# Designing a minibinder against an mRNA-decapping enzyme-like protein

The target is an mRNA-decapping enzyme-like protein from Mesangiospermae.

Target sequence: MSQTGKLMPNLDRNSTKVLNLTVLQRMDPFIEEILITAAHVTFYEFNIDLNQWSRKDVEGSLFVVKRNTQPRFQFIVMNRRNTDNLVENILGDFEFELQAPYLLYRNAAQEVNGIWFYNFRECEEVANLFNSQMWVVGVLFGRPIEELFP

Starting binder sequence: SIMTLEELLEEFERLKKNGASLEEFEKLAEALDEFIEQFEKEMDNDDEEEPFSETMNSNALFQLIQMDIKRAEEKERRQ

Computed backbone of the complex, before any changes:
């Protein structure tokens, strides 16, 4: 059966892992391994002064990685909206809140972002990984998701 | 016609091994844009499941192509 003229089936998991780790290591040679992936995410930022969310120009695949130097942990988005990939440090005081399919967090620059996950299960898996790094889990903004996205 | 993701990956490896020109990498980037556009239309029509390997691999290929475009631009600038 010819596959010409059709989209190929997904590459196997091992080939996908090798390709993506290779790309990440070209971006940052200190990256040691991928801890978890989310295939498709879209980012939003919260404007505190206007009390509203707006879309960031960040959309693509998300990778939580371990590095062999400091910062030991990051998440990275291979951005397909532009050439500016997103990189966030996951430090001991990293603040996040699970409101599936959204994960809300505050970065080192004190910006508040929301991550929308196309796959609800991946959102939960990323949040579980963040919990396993001994982060303090709390209600980051004390508001239900409906109030954040009117 | 729109190339498949496997064809795009194979073409990228060919261009990289042969020391391809900036123009060749730019044409590959255009072919990948067509694939992504078609893939996004298929995602809209099938909301139950996304082929995650294709999503991750197309995004990775986009990054590889952009890195090599940048390298090729720097090489031409040094001439």
């Amino acid at each position: 059966m010819s596959q010409t003229g059709k989209l190929m089936p997904n590459l196997d998991r091992n080939s996908t892992k090798v390709l993506n780790l290779t790309v990440l290591q070209r971006m940052d040679p200190f990256i040691e391994e991928i801890l978890i992936t989310a295939a498709h995410v879209t980012f939003y930022e919260f404007n505190i002064d206007l009390n509203q969310w707006s879309r960031k120009d960040v959309e693509g695949s998300l990778f939580v990685v371990k590095r062999n130097t400091q910062p030991r942990f990051q998440f990275i988005v291979m951005n397909r909206r532009n050439t500016d990939n997103l990189v966030e440090n996951i430090l001991g005081d990293f603040e996040f809140e699970l409101q599936a399919p959204y994960l809300l967090y505050r970065n080192a620059a004190q910006e508040v972002n929301g991550i929308w996950f196309y796959n609800f299960r991946e959102c939960e898996e990323v949040a579980n990984l963040f919990n396993s790094q001994m982060w303090v889990v709390g209600v980051l903004f004390g508001r239900p998701i409906e109030e954040l996205f009117p | 016609s729109i190339m498949t993701l496997e064809e795009l990956l194979e073409e990228f490896e060919r261009l990289k091994k042969n020391g391809a020109s900036l123009e060749e990498f730019e044409k590959l980037a255009e072919a990948l844009d067509e694939f992504i556009e078609q893939f996004e239309k298929e995602m809209d029509n099938d909301d139950e499941e996304e082929p995650f390997s294709e999503t991750m691999n197309s995004n990775a290929l986009f990054q590889l192509i952009q890195m090599d475009i940048k390298r090729a631009e720097e090489k031409e600038r040094r001439q």

Every structure and binding outcome described here is predicted by computation, and none has been measured.

Design 1. The binder receives p.Asp46Met/p.Phe52Tyr. Its Asp46, in a loop, grazes target Tyr118, and its Phe52, on helix 3, rests on target Ala39 and Asn119. The calculation strongly favors the pair over the start, making this the running best. Met46 has no lasting contact, while Tyr52 lies against target Arg13 and Thr16 and hydrogen-bonds to Thr37. The added hydroxyl may help, though neither edit is tested alone.

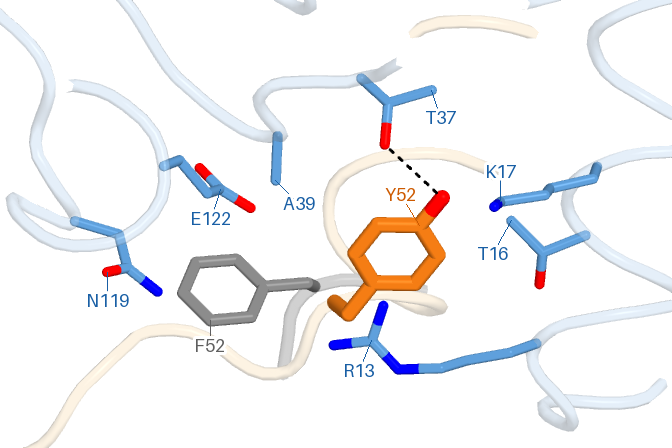
The p.Phe52Tyr edit, with the old side chain in gray, the new one in orange, and target residues including Arg13, Thr16 and Thr37 in blue. Dashes in these pictures mark polar contacts in a single prediction; the text goes by what most predictions agree on, which may be fewer bonds.

Design 2. The edit p.Ser53Leu replaces a helix 3 serine that touches and hydrogen-bonds to target Thr16. The design is predicted to bind much more weakly than the running best. Leucine reaches target Leu11, Asp12, Arg13 and Thr16, but its side chain cannot hydrogen-bond, and binder Glu49 loses its salt bridge to target Arg121. In this background, the lost polar contacts probably outweigh the extra packing.

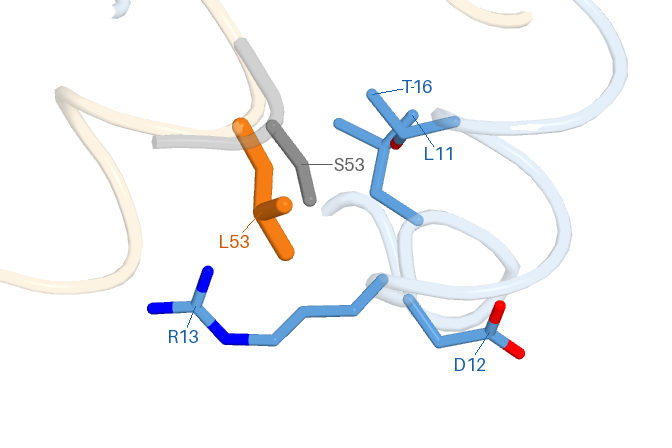
The p.Ser53Leu edit beside target Leu11, Asp12, Arg13 and Thr16.

Design 3. In p.Ser53Leu/p.Phe62Tyr, the same serine changes along with a helix 3 phenylalanine lying against target Asn79 and Arg80. The combination is computed to be unfavorable. Leu53 meets target Asp12 and Arg13, and Tyr62 keeps only Arg80. Binder Glu49 switches its salt bridge from target Arg121 to Arg13. Losing the serine's hydrogen bond may again contribute.

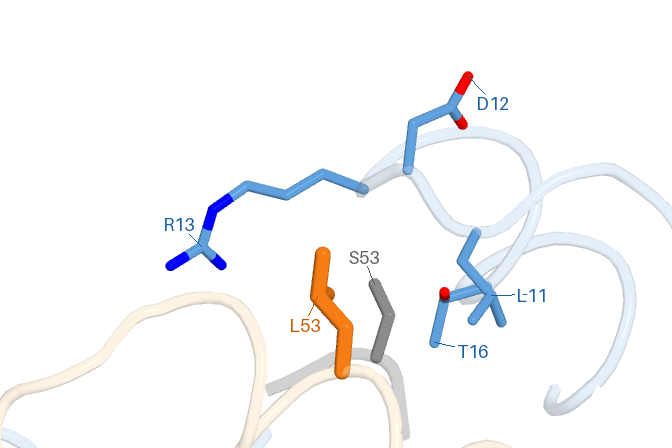
Target Leu11, Asp12, Arg13 and Thr16 around p.Ser53Leu.

Design 4. Next comes p.Glu49Asn/p.Phe62Glu. Binder Glu49, on helix 3, hydrogen-bonds to target Asn119 and pairs with Arg121, while binder Phe62 covers target Asn79 and Arg80. The calculation strongly disfavors this design. The binder cannot be placed reliably, so its new contacts are unknown. Removing a charge pair and an aromatic surface together is a plausible cause.

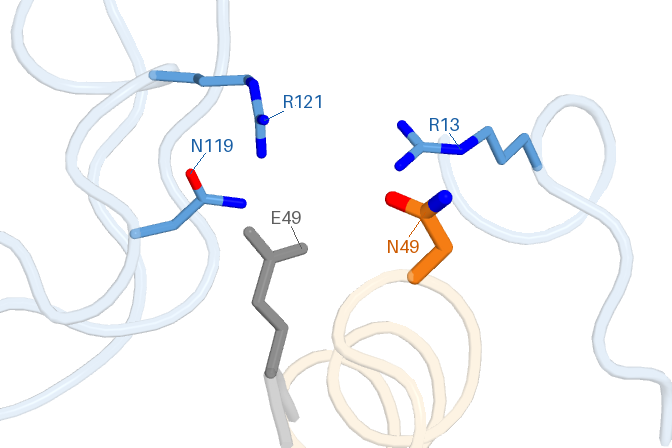
The p.Glu49Asn edit, overlaid on the earlier design's pose, near target Arg13, Asn119 and Arg121.

Design 5. The edit p.Asn57Lys changes a helix 3 asparagine that hydrogen-bonds to target Thr16 and Asn20 and nestles against Thr16 and Leu19. Predicted binding is far weaker, and no dependable pose emerges. A short amide can both donate and accept hydrogen bonds, a role that long, charged lysine probably cannot fill here.

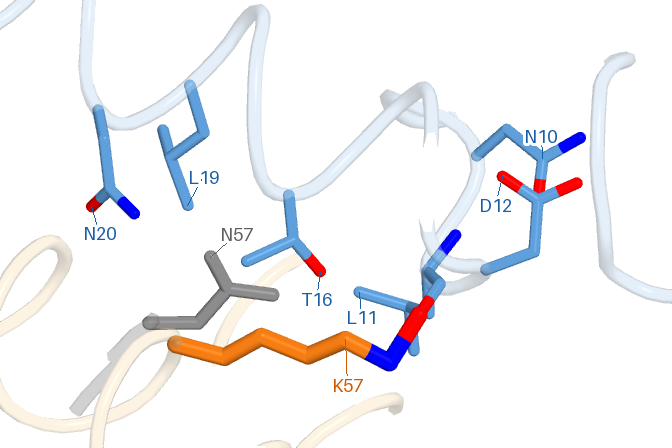
The p.Asn57Lys edit near target Thr16, Leu19 and Asn20.

Design 6. With p.Asn57Trp, a large aromatic replaces that same partner of target Thr16, Leu19 and Asn20. This is computed to be highly unfavorable, again without a trustworthy placement. Two very different replacements fare alike, suggesting that the site needs asparagine's compact size, its hydrogen bonding, or both.

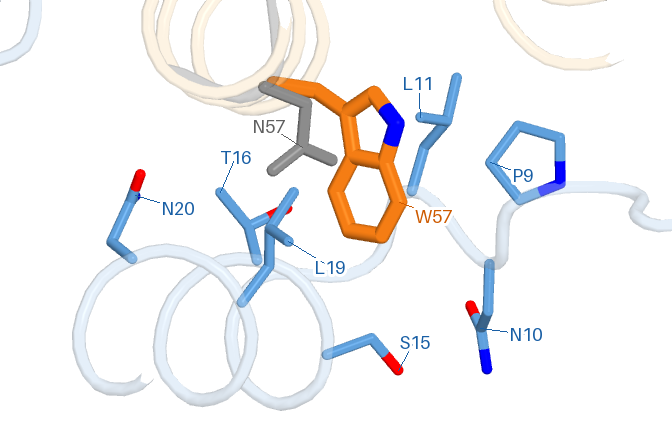
The p.Asn57Trp edit among target Leu11, Thr16, Leu19 and Asn20.

Design 7. The edit p.Glu50Ala trims a helix 3 glutamate that leans on target His40 and hydrogen-bonds to it. The design is predicted to bind more weakly. Alanine makes no persistent contact, and although binder Thr55 now touches target His40, this apparently does not make up for the glutamate.

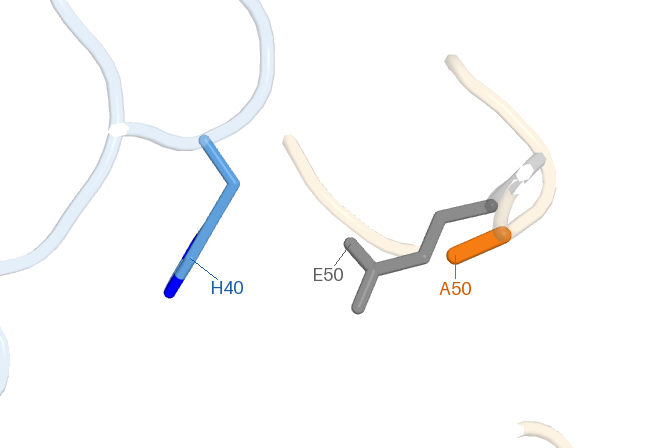
The p.Glu50Ala edit and target His40.

Design 8. Helix 3 takes p.Glu49Arg/p.Tyr52Met/p.Asn57Thr/p.Ala60Met. On the target, the glutamate engages Asn119 and Arg121; the tyrosine Arg13, Thr16 and Thr37; the asparagine Thr16, Leu19 and Asn20; and the alanine Leu19. The set is heavily disfavored by the calculation, and its pose is uncertain. Charge reversal, lost hydrogen bonds and crowding could each play a part.

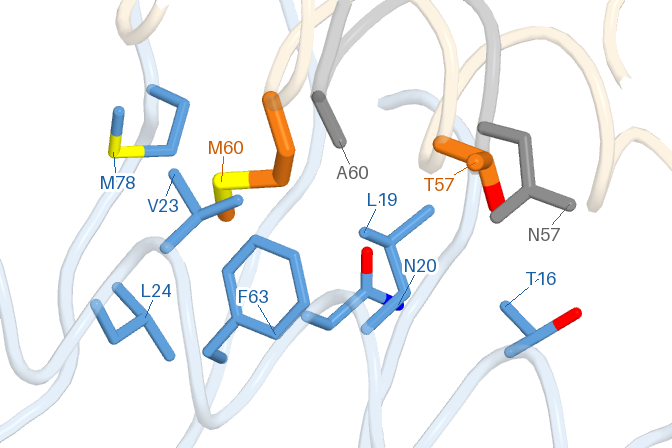
The p.Asn57Thr/p.Ala60Met edits with target Thr16, Leu19, Asn20 and Val23.

Design 9. The edits are p.Lys17Glu/p.Ser53Leu/p.Phe62His/p.Gln63Val. Binder Lys17, on helix 1, has no regular partner, Ser53 bonds to target Thr16, and the phenylalanine covers target Asn79 and Arg80. Binder Gln63, on helix 3, touches target Val23 and Met78 and hydrogen-bonds to Asn85 and the Asn79 backbone. Much weaker binding is predicted, with no reliable complex to inspect. Valine lacks glutamine's reach, which is one possible cause among several.

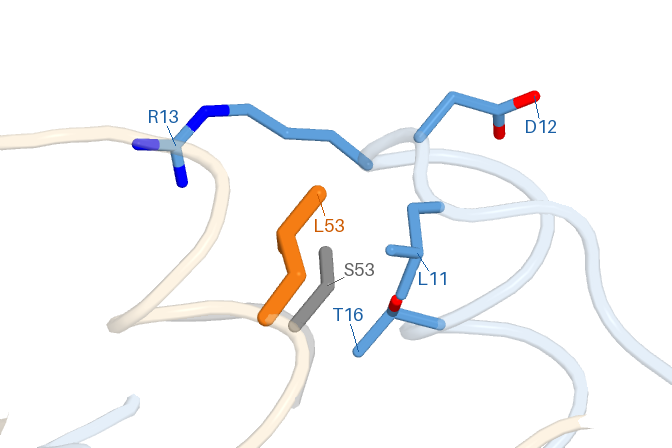
The p.Ser53Leu edit facing target Leu11, Asp12, Arg13 and Thr16.

Design 10. In p.Tyr52Ala/p.Asn57His/p.Ala60Ile/p.Leu64Phe, all on helix 3, the outgoing tyrosine bonds to target Thr37 and the asparagine to target Thr16 and Asn20. The alanine touches target Leu19, and the leucine target Val23 and Arg26. The result is computed to be very unfavorable. No convincing pose is found, so lost hydrogen bonds and added bulk remain tentative explanations.

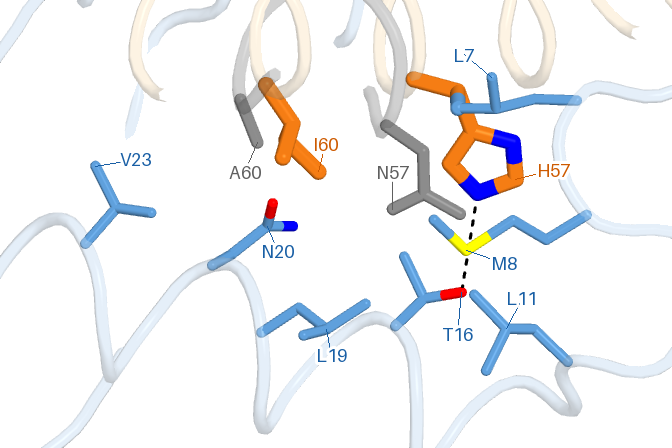
The p.Asn57His/p.Ala60Ile edits near target Thr16, Leu19, Asn20 and Val23.

Design 11. The edit p.Pro51Arg replaces a proline early in helix 3 that has no stable target contact. The design is predicted to bind much more tightly and becomes the running best. Binder Arg51 and Met43 now rest on target Tyr118, binder Asp44 hydrogen-bonds to it, and binder Glu48 bonds to target Asn119. Meanwhile, binder Glu49 loses its bridge to target Arg121, and binder Ser53 its hydrogen bond to target Thr16. Arginine's reach probably helps, and removing the rigid proline may let neighboring residues settle against the target.

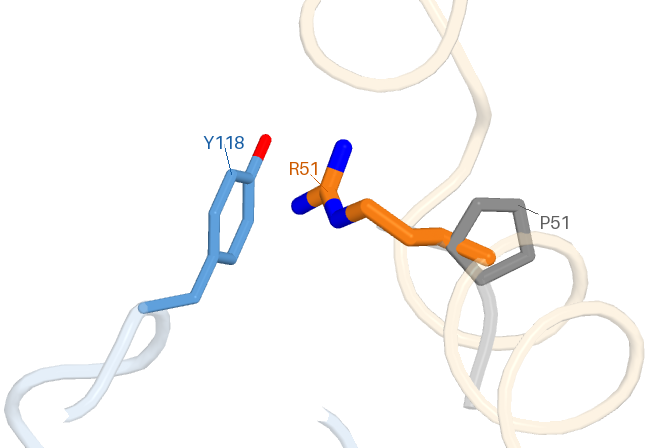
The p.Pro51Arg edit and target Tyr118.

Design 12. The edits are p.Glu13Gln/p.Asp44Met/p.Met56Ile/p.Met67Tyr. Binder Glu13, on helix 1, has no consistent contact, and Asp44, on helix 2, bonds to target Tyr118. On binder helix 3, Met56 fits against target Thr16, Thr37, Ala39 and Phe63, and binder Met67 against target Arg26 and Met27. The calculation disfavors this set by a wide margin. The new glutamine reaches target Met8, but the Tyr118 bond disappears, the isoleucine misses target Ala39 and Phe63, and the tyrosine misses target Met27. Flexible methionines may fit these surfaces better, though no edit is isolated.

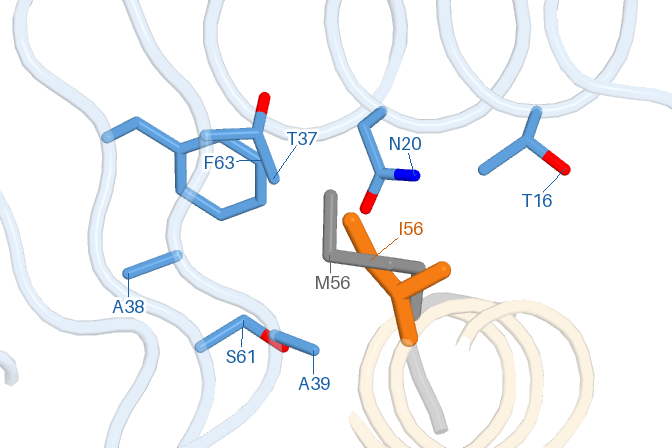
The p.Met56Ile edit among target Thr16, Thr37, Ala39 and Phe63.

Design 13. The edits are p.Leu5Ile/p.Ser53Leu/p.Asp68Glu/p.Arg71Glu. Binder Leu5, on helix 1, has no lasting contact, and Ser53 now only brushes target Leu11, Asp12 and Thr16. On binder helix 3, Asp68 pairs with target Arg26, while binder Arg71 puts a like charge beside it. The combination is computed to be favorable and becomes the running best. Binder Glu68 and Glu71 both form salt bridges with target Arg26, binder Leu53 lies against target Asp12 and Arg13, and binder Ile5 stays unengaged. Relief of repulsion may contribute, and leucine may cost less now that the serine's hydrogen bond is already gone.

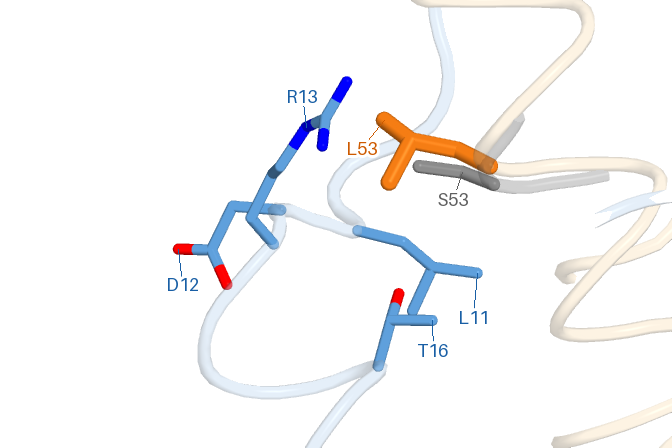
The p.Ser53Leu edit alongside target Leu11, Asp12, Arg13 and Thr16.

Design 14. With p.Arg51Val/p.Leu53Arg/p.Glu68Asn/p.Glu71Met, the binder changes its arginine on target Tyr118, its leucine on target Asp12 and Arg13, and both glutamates paired with target Arg26. It is predicted to bind far more weakly. Valine only skims target Tyr118, the new arginine keeps only target Asp12, and both salt bridges vanish. The cost probably reflects some mix of reduced packing and lost charge pairing.

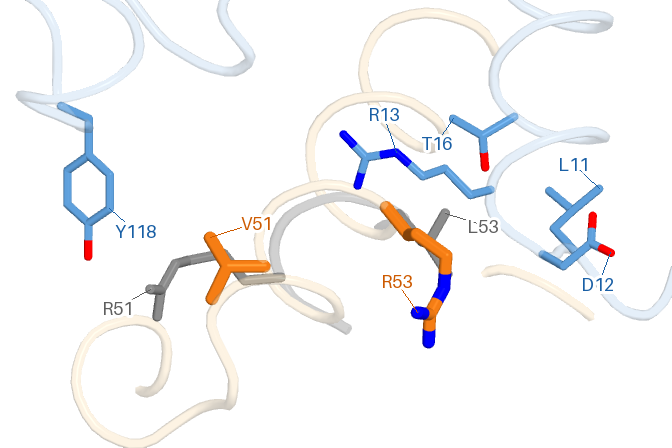
The p.Arg51Val/p.Leu53Arg edits with target Asp12, Arg13 and Tyr118.

Design 15. Helix 3 takes p.Glu48Asp/p.Tyr52Asp/p.Gln63Met/p.Leu64Trp. On the target, the glutamate pairs with Arg121, the tyrosine touches Arg13 and Ala39, the glutamine bonds to Asn79 and Asn85, and the leucine meets Val23. Predicted binding is about the same, so the running best stands. Binder Asp48 loses the salt bridge, and Asp52 sits near the like-charged target Glu122. The methionine contacts target Val23, Met78 and Asn85, while the tryptophan spreads across target Leu19, Thr22, Val23 and Arg26. Broader packing may offset the polar losses.

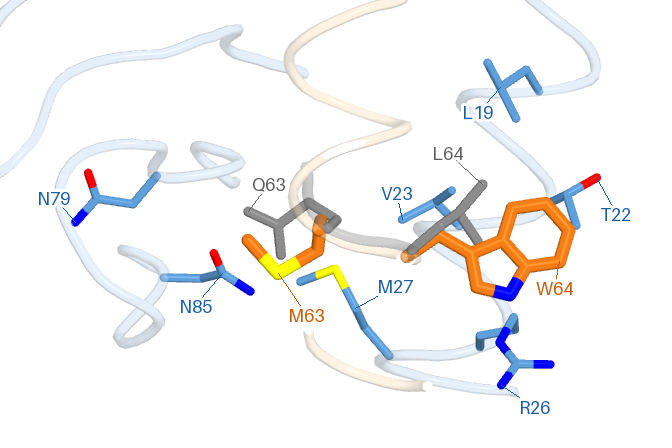
The p.Gln63Met/p.Leu64Trp edits near target Leu19, Val23, Arg26 and Asn85.

Design 16. The edit p.Glu6Leu replaces a helix 1 glutamate that touches target Pro9 and hydrogen-bonds to the Asn10 backbone. The calculation is essentially indifferent, and the edit is not kept. Leucine rests on target Leu11 instead, perhaps trading a polar contact for a hydrophobic one of similar worth.

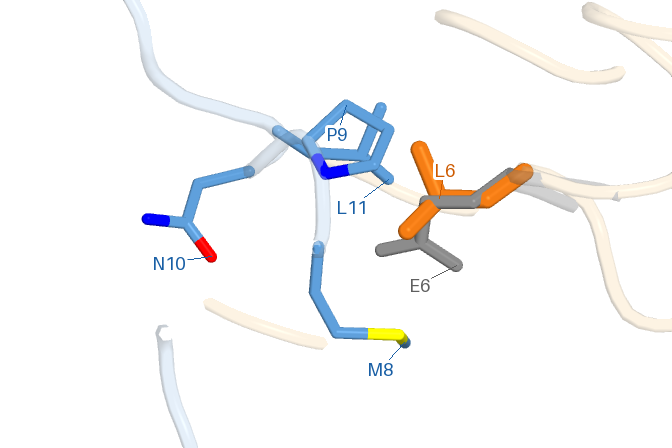
The p.Glu6Leu edit beside target Pro9, Asn10 and Leu11.

Design 17. In p.Met56Arg/p.Gln63Ile, the outgoing methionine sits against target Thr16, Thr37, Ala39 and Phe63. The glutamine touches target Val23, Met27 and Met78 and bonds to Asn79 and Asn85. The pair is computed to be strongly unfavorable, and the binder's position is unresolved. Putting a charge into the methionine's largely nonpolar site is a likely problem, although branched isoleucine may also fit poorly.

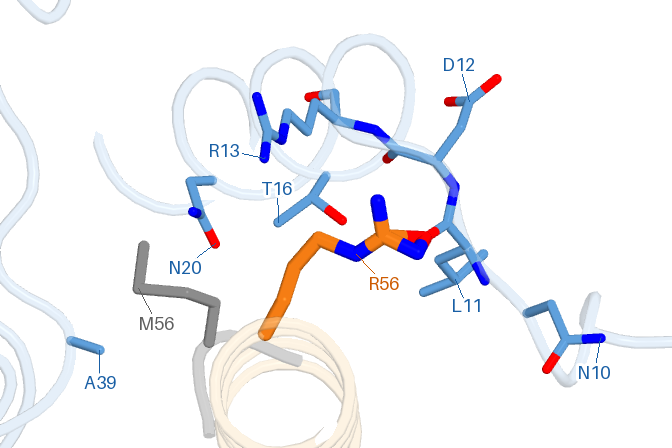
The p.Met56Arg edit near target Arg13, Thr16, Asn20 and Ala39.

Design 18. The edit p.Glu71Trp replaces one of the glutamates paired with target Arg26. It is computed to be roughly neutral and is not carried forward. Tryptophan finds no steady partner, while binder Leu64 gains contact with target Arg26. This salt bridge seems dispensable, perhaps because binder Glu68 still supplies a negative charge.

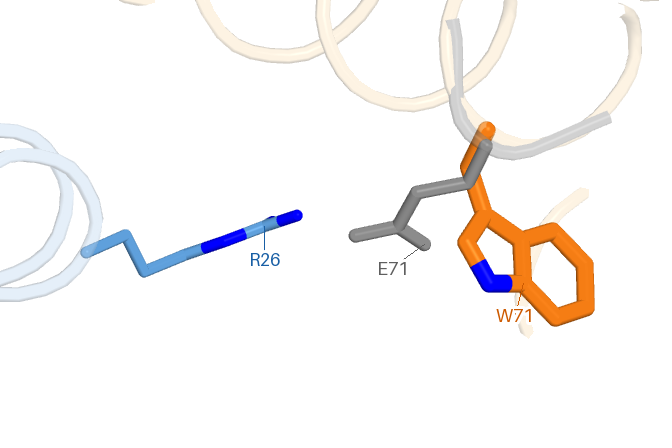
The p.Glu71Trp edit and target Arg26.

The overall best is design 13, which carries p.Leu5Ile/p.Asp46Met/p.Pro51Arg/p.Phe52Tyr/p.Ser53Leu/p.Asp68Glu/p.Arg71Glu and is predicted to bind much more tightly than the start.

Final binder sequence: SIMTIEELLEEFERLKKNGASLEEFEKLAEALDEFIEQFEKEMDNMDEEERYLETMNSNALFQLIQMEIKEAEEKERRQ

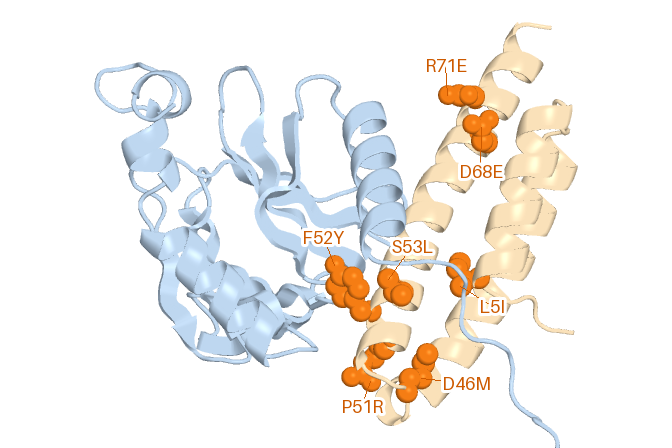
The final complex, with the target in pale blue, the binder in pale orange, and side chains that differ from the start as orange spheres.

The predictions favor an interface carried mainly by binder helix 3. Single edits give the clearest preferences: a compact amide at binder position 57 by target Thr16, arginine over proline at position 51 by target Tyr118, and glutamate over alanine at position 50, where it can reach target His40.

Combined edits suggest, less firmly, methionines at binder positions 56 and 67, a small residue at 60, an aromatic at 62, and an unbranched glutamine or methionine at 63. Near target Arg26, they point to an acid at position 68 and no positive charge at 71. Tyrosine at 52 belongs to a favored pair but can be replaced alongside other edits. Position 53 depends on context: serine is preferred while it hydrogen-bonds to target Thr16, and leucine appears acceptable once that bond is gone.

The predictions argue against long or bulky side chains at binder position 57. More tentatively, they disfavor a positive charge at 56, short branched residues at 56 or 63, and removing both acids that face target Arg26.